Mutating a minibinder against a DUF669 domain-containing protein

The target is a DUF669 domain-containing protein from Armatimonadota.

Target sequence: MAQLPTLKVSQGNYEPLPTDVYSATLTSLEVVSNPYEDGGQQLQWTFTVHGGQYDGRTLRCYTSLSTSPKSKLVGYATVLLGKALQPNDELNLADLIGKPCRLVVKQEPKRDGSGHYNRIESLLPPQATPTQPTAGDPFAQ

Starting binder sequence: NEEELDEIYEELLEILQELLEERKKNEDDEELSEILKDFFDFMKDFNKVKKELGGDDDDFSEEEYELFFEVKEEIRKEERRHHHHHQ

Here is the predicted structure of the unmutated complex.
């Protein structure tokens, strides 16, 4: 008797996430072309939401490569690393991948009137909870 | 003030989207292509001023990135078309 496979329902279409705050991780960071300056570059940030109804959904945003203290890059790195960056610190972008955060996400109408899209408003540190860090396996030390 | 700049920016994005759509409908209209190019150049200058007044933010949502990139590609196509026609 042939064994029938277990199929997982795909996350399917790209219906926008409701406006909310989502736990996420940074899953990809890529250098891409600046959309309006020839020869310019941007960083493409891809976050994956985890937990809840929208587990596995991805969201993207784009920033400059500026390392000034006011830049989005330094701001996002500060949140993802969980510590402030000091002047002359070296920032290894690869160290950001896999780091947790929360995303403040808005749902906004598309400019062509065809529905809605998601915008990442800001990053927040991961939820700080007073729960035990060994929840689920007290012997995994 | 930053609130007024953000509102103006959103209006400019709507105009850019409309120009792009109209350009796609009328690919042979050289005046429309020139208007799109000039408006895109204006938006680049506006973003530079907005960044200088509001800090070091040269960042985009995914929708903004895709719109600007599509406009840039349409302008590049038109420039190649003109060069091939006269070479």
């Amino acid at each position: 008797m042939a064994q029938l496979p277990t199929l997982k329902v795909s996350q399917g279409n790209y219906e926008p996430l409701p406006t909310d705050v989502y736990s996420a991780t940074l899953t990809s960071l890529e250098v891409v072309s600046n959309p309006y300056e020839d020869g310019g570059q941007q960083l493409q940030w891809t976050f994956t939401v985890h937990g809840g109804q929208y587990d596995g959904r991805t969201l993207r945003c784009y920033t400059s490569l500026s390392t000034s203290p006011k830049s989005k890059l330094v701001g996002y790195a500060t949140v993802l690393l969980g510590k402030a960056l000091q002047p002359n610190d070296e920032l290894n972008l690869a160290d950001l991948i896999g780091k947790p955060c929360r995303l403040v996400v808005k749902q906004e109408p598309k400019r062509d009137g065809s529905g809605h899209y998601n915008r990442i408003e800001s990053l927040l540190p991961p939820q700080a909870t007073p729960t035990q860090p060994t929840a689920g396996d007290p012997f995994a030390q | 003030n930053e609130e007024e700049l953000d509102e103006i920016y959103e209006e400019l994005l709507e105009i850019l989207q409309e120009l792009l759509e109209e350009r796609k409908k009328n690919e042979d209209d050289e005046e429309l292509s020139e208007i799109l190019k000039d408006f895109f150049d204006f938006m680049k200058d506006f973003n530079k001023v907005k960044k200088e007044l509001g800090g070091d933010d040269d960042d985009f949502s995914e929708e903004e990135y895709e719109l600007f990139f599509e406009v840039k590609e349409e302008i590049r196509k038109e420039e190649r078309r003109h060069h091939h026609h006269h070479q």

All structures and binding outcomes here are computed predictions of the interface, and none has been checked by experiment.

Trial 1 changes the binder's Glu21 to His, Phe40 to Trp and Tyr65 to Asn, and the variant is predicted to bind more weakly. In the starting design, Phe40 on helix 2 rests against target Tyr36, while Tyr65 on helix 3 covers target Val32, Pro35 and Tyr62. Glu21 only grazes target Asp112. A small, polar Asn probably cannot replace the Tyr65 ring, but the variant has no reliable placement to inspect. The start remains the working design, the one on which the next mutations are made.

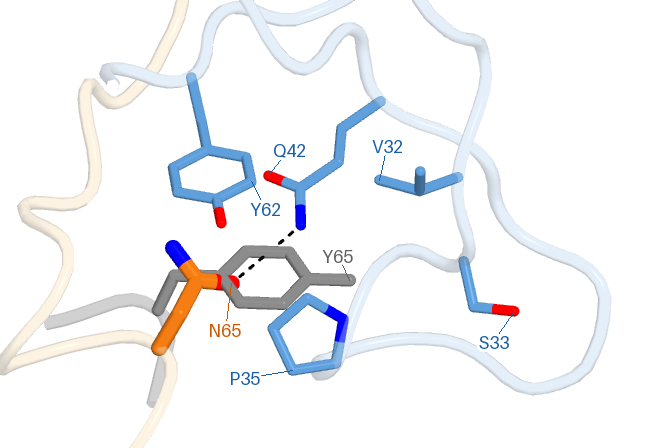
Tyr65 to Asn, with the old side chain gray, the new one orange, and target residues including Val32, Pro35 and Tyr62 blue. In every panel, a dashed line is a polar contact in that particular model; the discussion ignores those that don't recur across predictions.

Trial 2 changes Asn47 to Leu and Lys72 to Arg, and computed binding goes up. Leu47 on helix 2 touches target Tyr36, as Asn did. Arg72 on helix 3 keeps the hydrogen bond to the target's Asn34 backbone and the salt bridge to its Asp38. The unchanged contacts do not explain the gain, although nonpolar Leu may suit an aromatic neighbor better. Both mutations enter the working design.

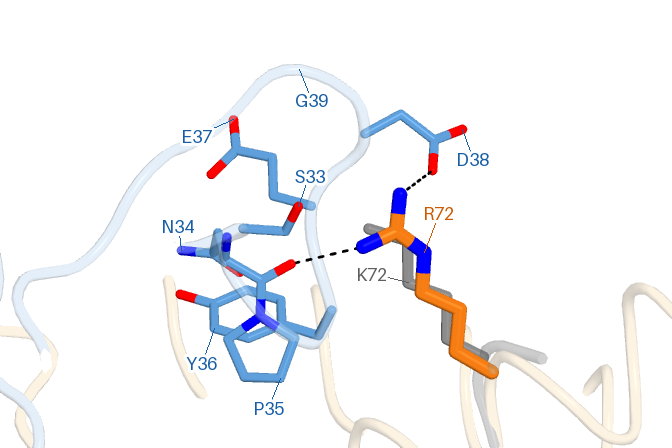
Binder Lys72 to Arg, near target Asn34 and Asp38.

Trial 3, Phe40 to Tyr with Phe60 to Met, ranks lower than this working design. Tyr40 adds a hydrogen bond to the backbone of target Pro35. In the loop before helix 3, Met60 keeps the backbone pairing with target Tyr62 and the contact with Tyr36, but lets go of Pro35 and Gln42. Either mutation could be responsible, and neither is kept.

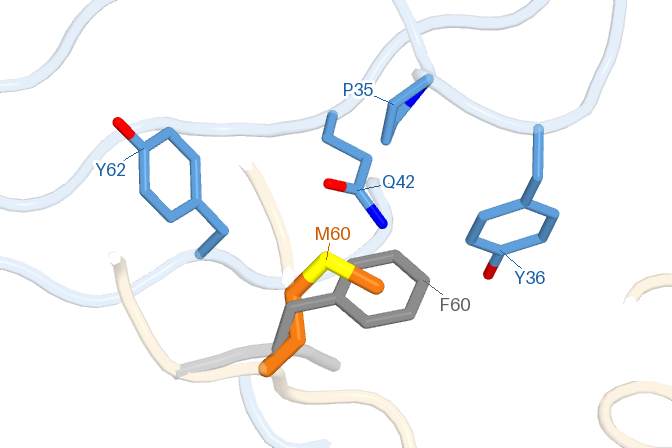
Phe60 to Met, among target Pro35, Tyr36, Gln42 and Tyr62.

Trial 4 combines Glu10 to Thr, Leu47 to Asp and Phe68 to Trp, and comes out behind in the prediction. Position 10 on helix 1 loses its salt bridge to target Arg111. Asp47 hydrogen-bonds to target Tyr36, and Trp68 reaches that ring as well as Pro35. The lost ion pair, or the cost of partly burying a charge at 47, may outweigh these additions.

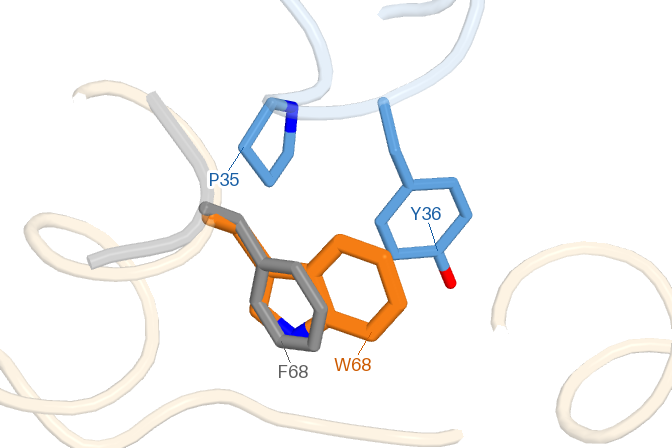
Phe68 to Trp, beside target Pro35 and Tyr36.

Trial 5 changes Phe40 to Leu, Glu62 to Tyr and Tyr65 to Met, and computed binding goes down sharply. In the working design, Glu62 lies against target Arg60 and Tyr62, while Phe40 and Tyr65 meet the target's stretch from Val32 to Tyr36. Removing both rings plausibly spoils that fit, though the modelled complex is too uncertain to show new contacts.

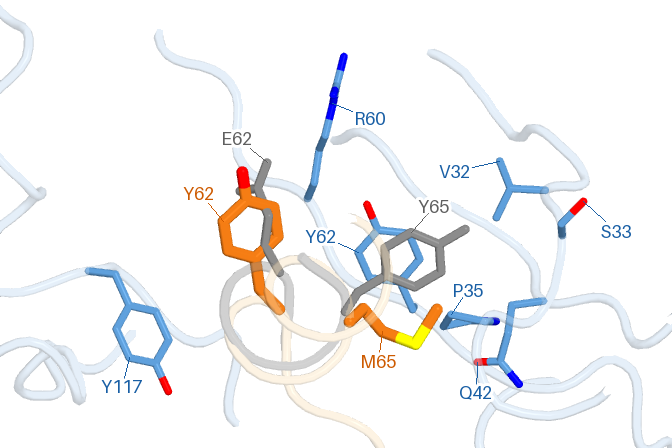
Tyr65 to Met and Glu62 to Tyr, with target Val32, Pro35, Arg60 and Tyr62.

Trial 6 introduces Gln17 to Trp, Ser61 to Leu and Glu63 to Leu, and is predicted to bind far worse. Gln17 touches target Arg111 and Asp112, Ser61 touches target Arg119, and Glu63 bonds to target Arg111 and Tyr117. The variant cannot be placed with confidence, but hydrophobic side chains are likely poor partners for such a charged patch.

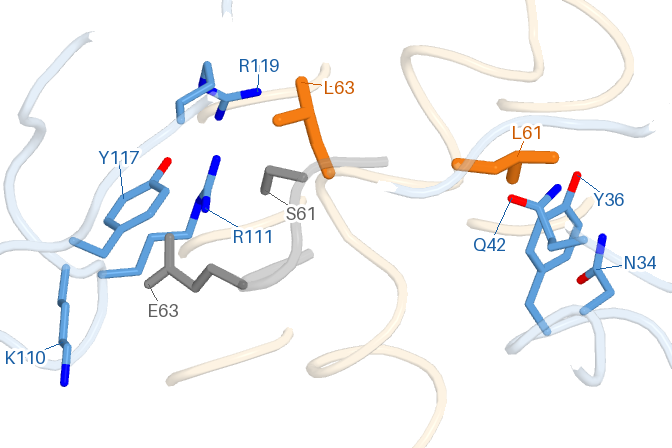
Glu63 to Leu and Ser61 to Leu, overlaid on the earlier design's pose near target Arg111, Tyr117 and Arg119.

Trial 7 changes Phe40 to Tyr, Leu47 to Met and Asp56 to Met, and ranks lower. Tyr40 and Met47 both stay against target Tyr36, with Tyr40 also bonding to its backbone. Position 56 has no lasting contact before or after. Elsewhere, binder Glu63 loses its hydrogen bond to target Tyr117, but no clear cause stands out.

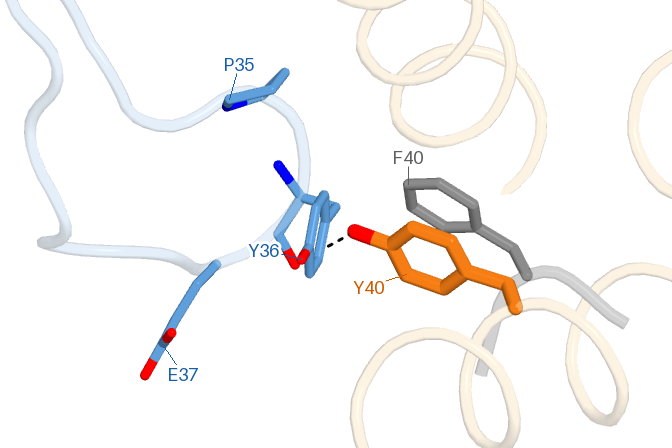
Phe40 to Tyr, next to target Pro35, Tyr36 and Glu37.

Trial 8 pairs Phe40 to Tyr with Gly55 to Phe, and is predicted to bind more weakly. Tyr40 hydrogen-bonds to the backbone of target Pro35, while loop position 55 stays off the target. Tyr40 is now common to three setbacks, which suggests that its hydroxyl is unwelcome despite the extra bond, although none of them tests it alone.

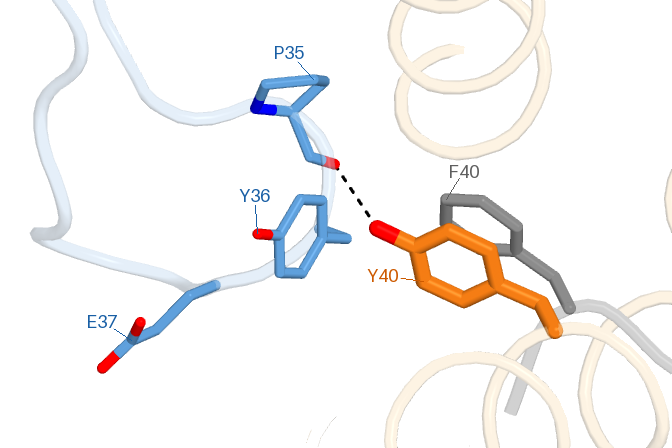
Phe40 to Tyr, with target Pro35, Tyr36 and Glu37.

Trial 9 changes Asp59 to Lys and Arg72 to Tyr, and computed binding goes down. Lys59 trades contact with target Lys72 for contact with Cys61 and hydrogen bonds to the target backbone at Ile120 and Glu121. Tyr72, however, gives up arginine's links to target Asn34 and Asp38. A neutral ring cannot form a salt bridge, and that loss may exceed anything gained in the loop.

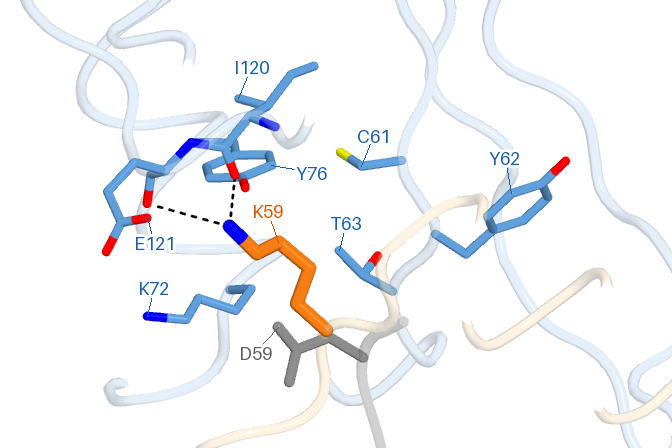
Asp59 to Lys, among target Cys61, Thr63, Lys72, Ile120 and Glu121.

Trial 10 combines Glu21 to Ala, Lys44 to Asn and Leu47 to Gln, and comes out far behind in the prediction. Ala21 removes a negative charge near target Asp112, which ought to ease repulsion. But Lys44 and Leu47 both lean on target Tyr36, and the amides probably offer it less hydrocarbon surface. No dependable model of the complex is available to confirm this.

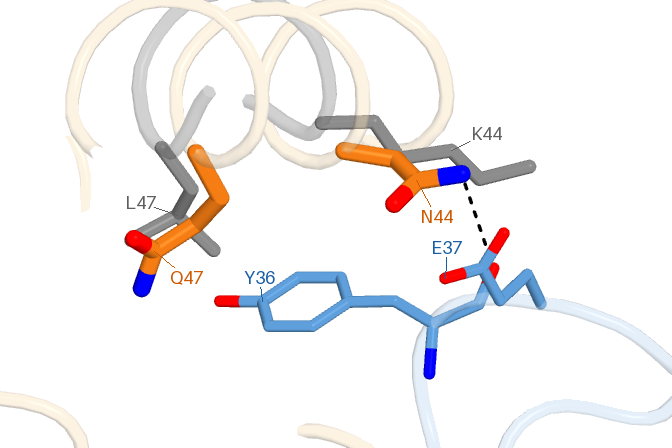
Lys44 to Asn and Leu47 to Gln, beside target Tyr36 and Glu37.

Trial 11, Glu10 to Tyr with Leu47 to Glu, is predicted to bind much more weakly. Position 10 exchanges its salt bridge with target Arg111 for a hydrogen bond to target Arg119, and Glu47 hardly reaches target Tyr36. As in trial 4, an acid leaves a positive partner while another arrives beside a ring, so the two effects cannot be separated.

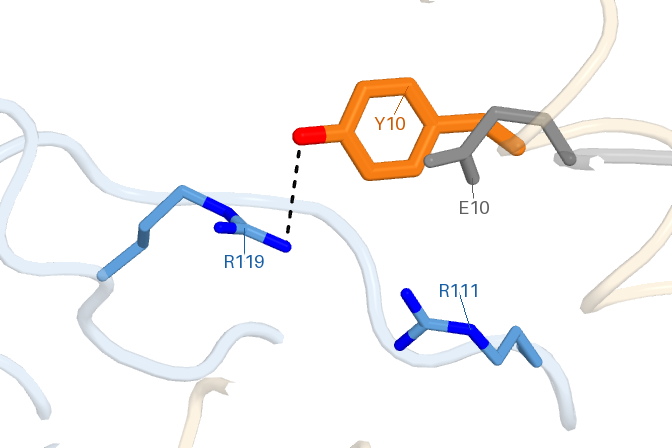
Glu10 to Tyr, near target Arg111 and Arg119.

Trial 12 changes Lys44 to Val and Arg72 to Ile, and ranks far lower. Val44 still meets target Tyr36. Ile72 settles against target Pro35 but loses the bonds to Asn34 and Asp38. Together with trial 9, this suggests that position 72 needs a long, positive hydrogen-bond donor, though the shorter side chain at 44 may also matter.

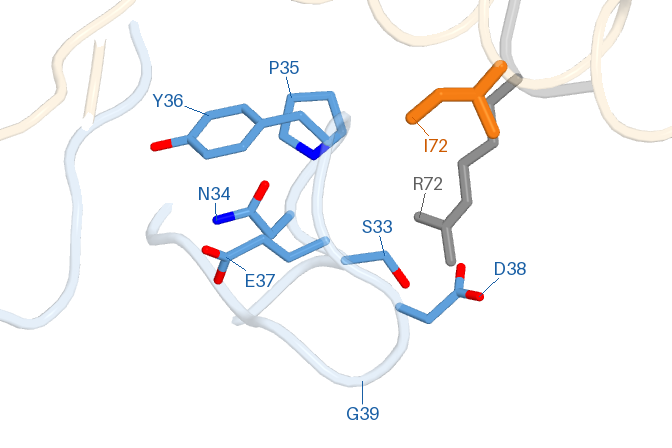
Arg72 to Ile, with target Asn34, Pro35 and Asp38.

Trial 13 changes Phe68 to Ala and Phe69 to Thr, and is predicted to bind more tightly. Before the change, both rings on helix 3 press on target Pro35. Afterward, Ala68 touches both Pro35 and Tyr36, Thr69 only brushes Pro35, and binder Tyr65 gains packing against target Ser33. Less bulk may let the helix sit more comfortably against this target loop. Both mutations join the working design.

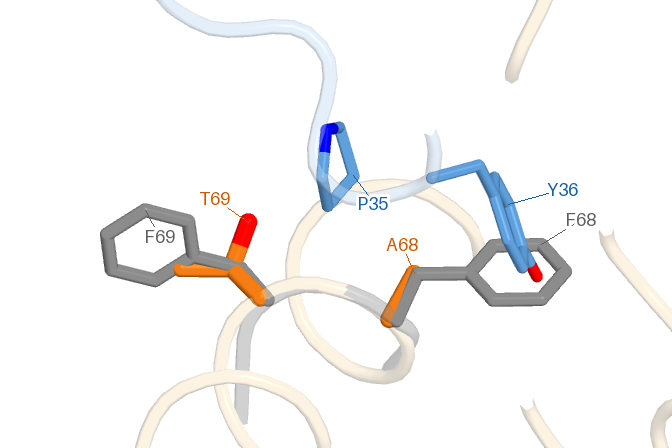
Phe68 to Ala and Phe69 to Thr, beside target Pro35 and Tyr36.

Trial 14 introduces Glu21 to Arg, Phe40 to Tyr and Tyr65 to Arg, and computed binding falls steeply. Locally the contacts look favorable: Arg21 bonds to the backbone of target Arg111, Tyr40 to that of Pro35, and Arg65 keeps most of tyrosine's partners. Yet binder Asp58 loses its backbone bonds to target Gln42 and Ser64. That shift, or a charge on the largely nonpolar patch under position 65, may be the cost.

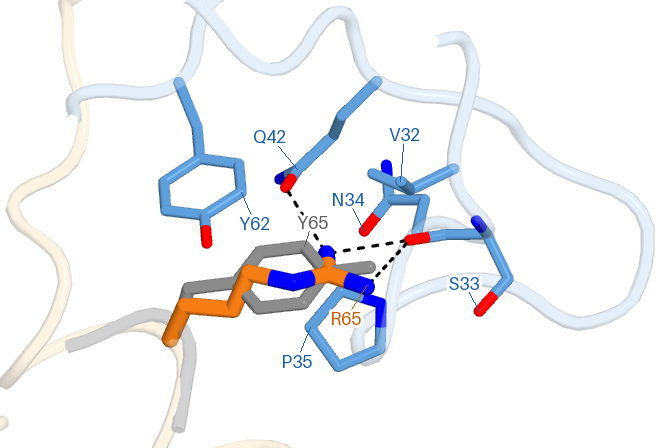
Tyr65 to Arg, among target Val32, Ser33, Pro35, Gln42 and Tyr62.

Trial 15, Glu63 to Asp with Tyr65 to Ala, is predicted to bind far worse. Asp63 retains the salt bridge to target Arg111, though not the bond to its backbone. Ala65 reaches only target Pro35, abandoning Val32, Ser33, Gln42 and Tyr62. The missing ring seems the likelier cause, but the shorter acid could contribute.

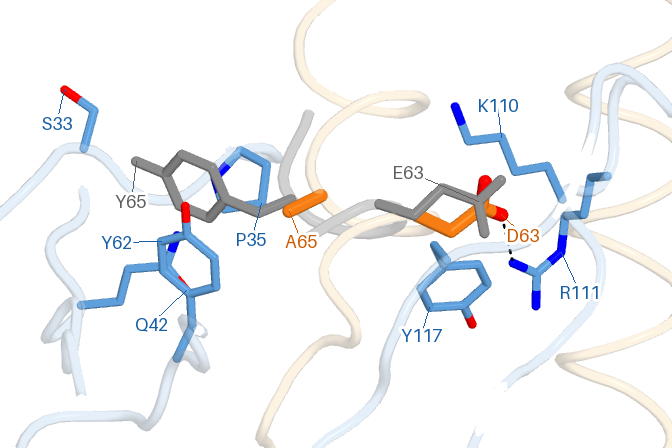
Glu63 to Asp and Tyr65 to Ala, with target Pro35, Tyr62, Arg111 and Tyr117.

Trial 16 changes Asp59 to Pro and Phe60 to Met, and computed binding stays about level. Pro59 keeps contact with target Lys72 but not Thr63. Met60 preserves phenylalanine's contacts with target Tyr36, Gln42 and Tyr62, including the backbone pairing, so a ring appears dispensable here. The working design is unchanged.

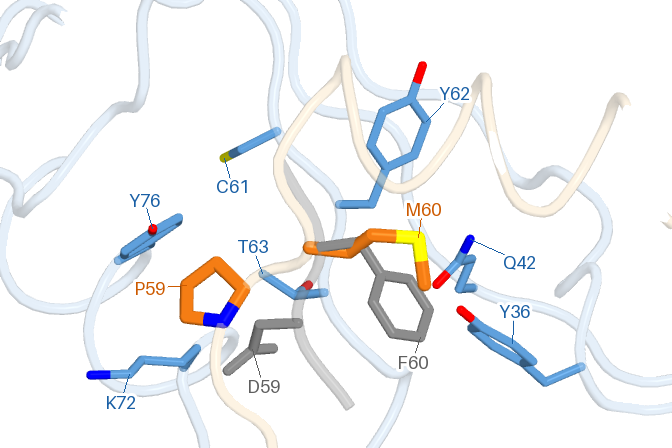
Phe60 to Met and Asp59 to Pro, near target Tyr36, Gln42, Tyr62 and Lys72.

Trial 17 pairs Glu21 to Pro with Glu64 to Val, and ranks much lower. Val64 cannot make glutamate's salt bridges to target Arg111 and Arg119. Pro21 has no lasting target contact, and because proline lacks a backbone NH it may disrupt helix 1. Either lost charge pairing or a disturbed helix could explain the drop.

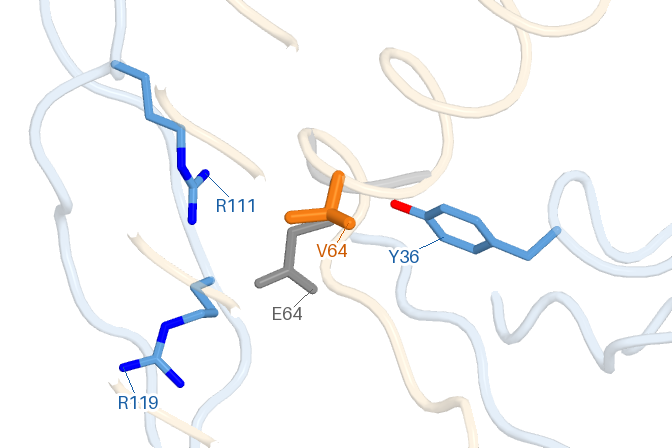
Glu64 to Val, with target Tyr36, Arg111 and Arg119.

Trial 18 combines Gly55 to Phe, Asp59 to Gln and Phe60 to Met, and comes out ahead in the prediction. Gln59 keeps contact with target Thr63 and Lys72, adds Cys61, and hydrogen-bonds to target Tyr76 and the Ile120 backbone. Phe55 stays off the target, and Met60 holds the backbone pairing with target Tyr62. Glutamine's reach and its ability to both donate and accept hydrogen bonds offer a plausible explanation, though it is not tested alone. Binder Glu64 also loses its salt bridges here, so their loss alone may not explain trial 17. All three mutations are carried forward.

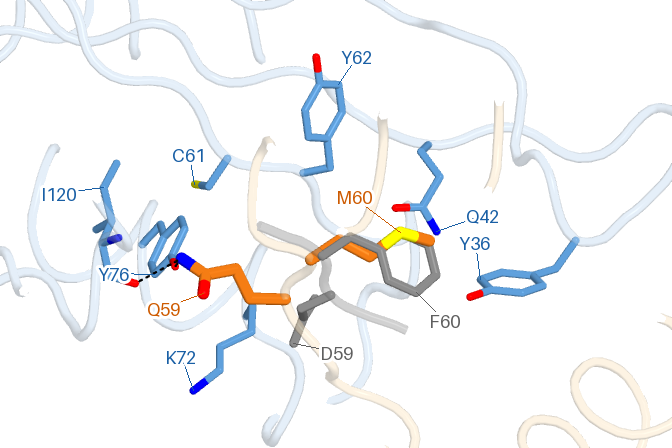
Asp59 to Gln and Phe60 to Met, among target Tyr36, Cys61, Tyr62, Tyr76 and Ile120.

Trial 19 changes Phe40 to Tyr and Gln59 to Ser, and is predicted to bind worse. Tyr40 again bonds to the backbone of target Pro35. Ser59 touches only target Lys72, apparently too short to reach Tyr76 and Ile120. This fits a role for glutamine, but Tyr40 could also account for the decline, and neither mutation is kept.

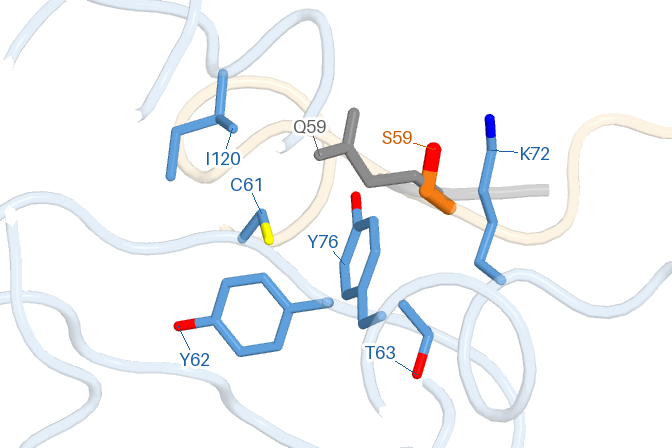
Gln59 to Ser, near target Lys72, Tyr76 and Ile120.

The best design overall is the one from trial 18. It carries Asn47 to Leu, Gly55 to Phe, Asp59 to Gln, Phe60 to Met, Phe68 to Ala, Phe69 to Thr and Lys72 to Arg. It is predicted to bind far better than the start, with a confidently modelled interface.

Final binder sequence: NEEELDEIYEELLEILQELLEERKKNEDDEELSEILKDFFDFMKDFLKVKKELGFDDDQMSEEEYELATEVREEIRKEERRHHHHHQ

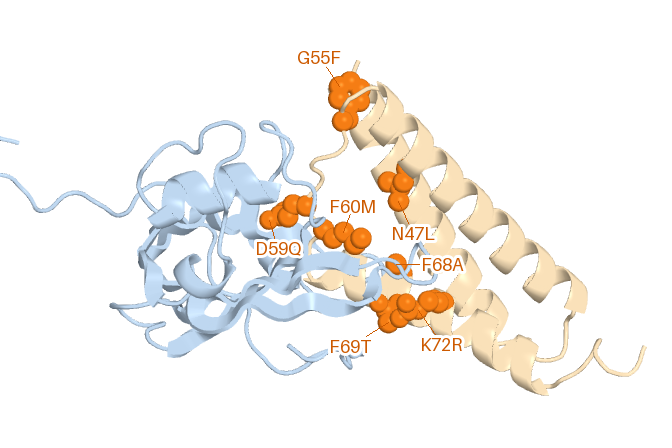
The final complex, with the target pale blue, the binder pale orange, and side chains that differ from the start as orange spheres.

The predictions favor a binder that surrounds the target's Pro35 and Tyr36 with well-fitted nonpolar surface, although every preference here is inferred from mutations made in groups. Binder Phe40, Lys44, Leu47 and Met60 gather around Tyr36. Binder Tyr65 spans target Val32, Pro35 and Tyr62 while bonding to the Ser33 backbone, and small side chains at 68 and 69 are preferred to a pair of rings. In the binder's loop, position 60 pairs with the target backbone as either Phe or Met, and position 59 appears to suit a long, neutral amide that reaches target Tyr76 and Ile120.

Around this center, the predictions favor complementary charge: Arg72 and Arg76 on the binder near target Asp38, with Arg76 making the salt bridge in the final model, and acidic or polar residues at 10, 17, 61, 63 and 64 toward target Arg111, Tyr117 and Arg119. They argue against replacing Phe40 or Tyr65, shortening Lys44, putting an acid or amide at 47, removing the charge at 72, or placing proline in helix 1. An added hydrogen bond is not enough reason to keep a mutation, since Tyr40 gains one in every variant that carries it and all of them rank lower.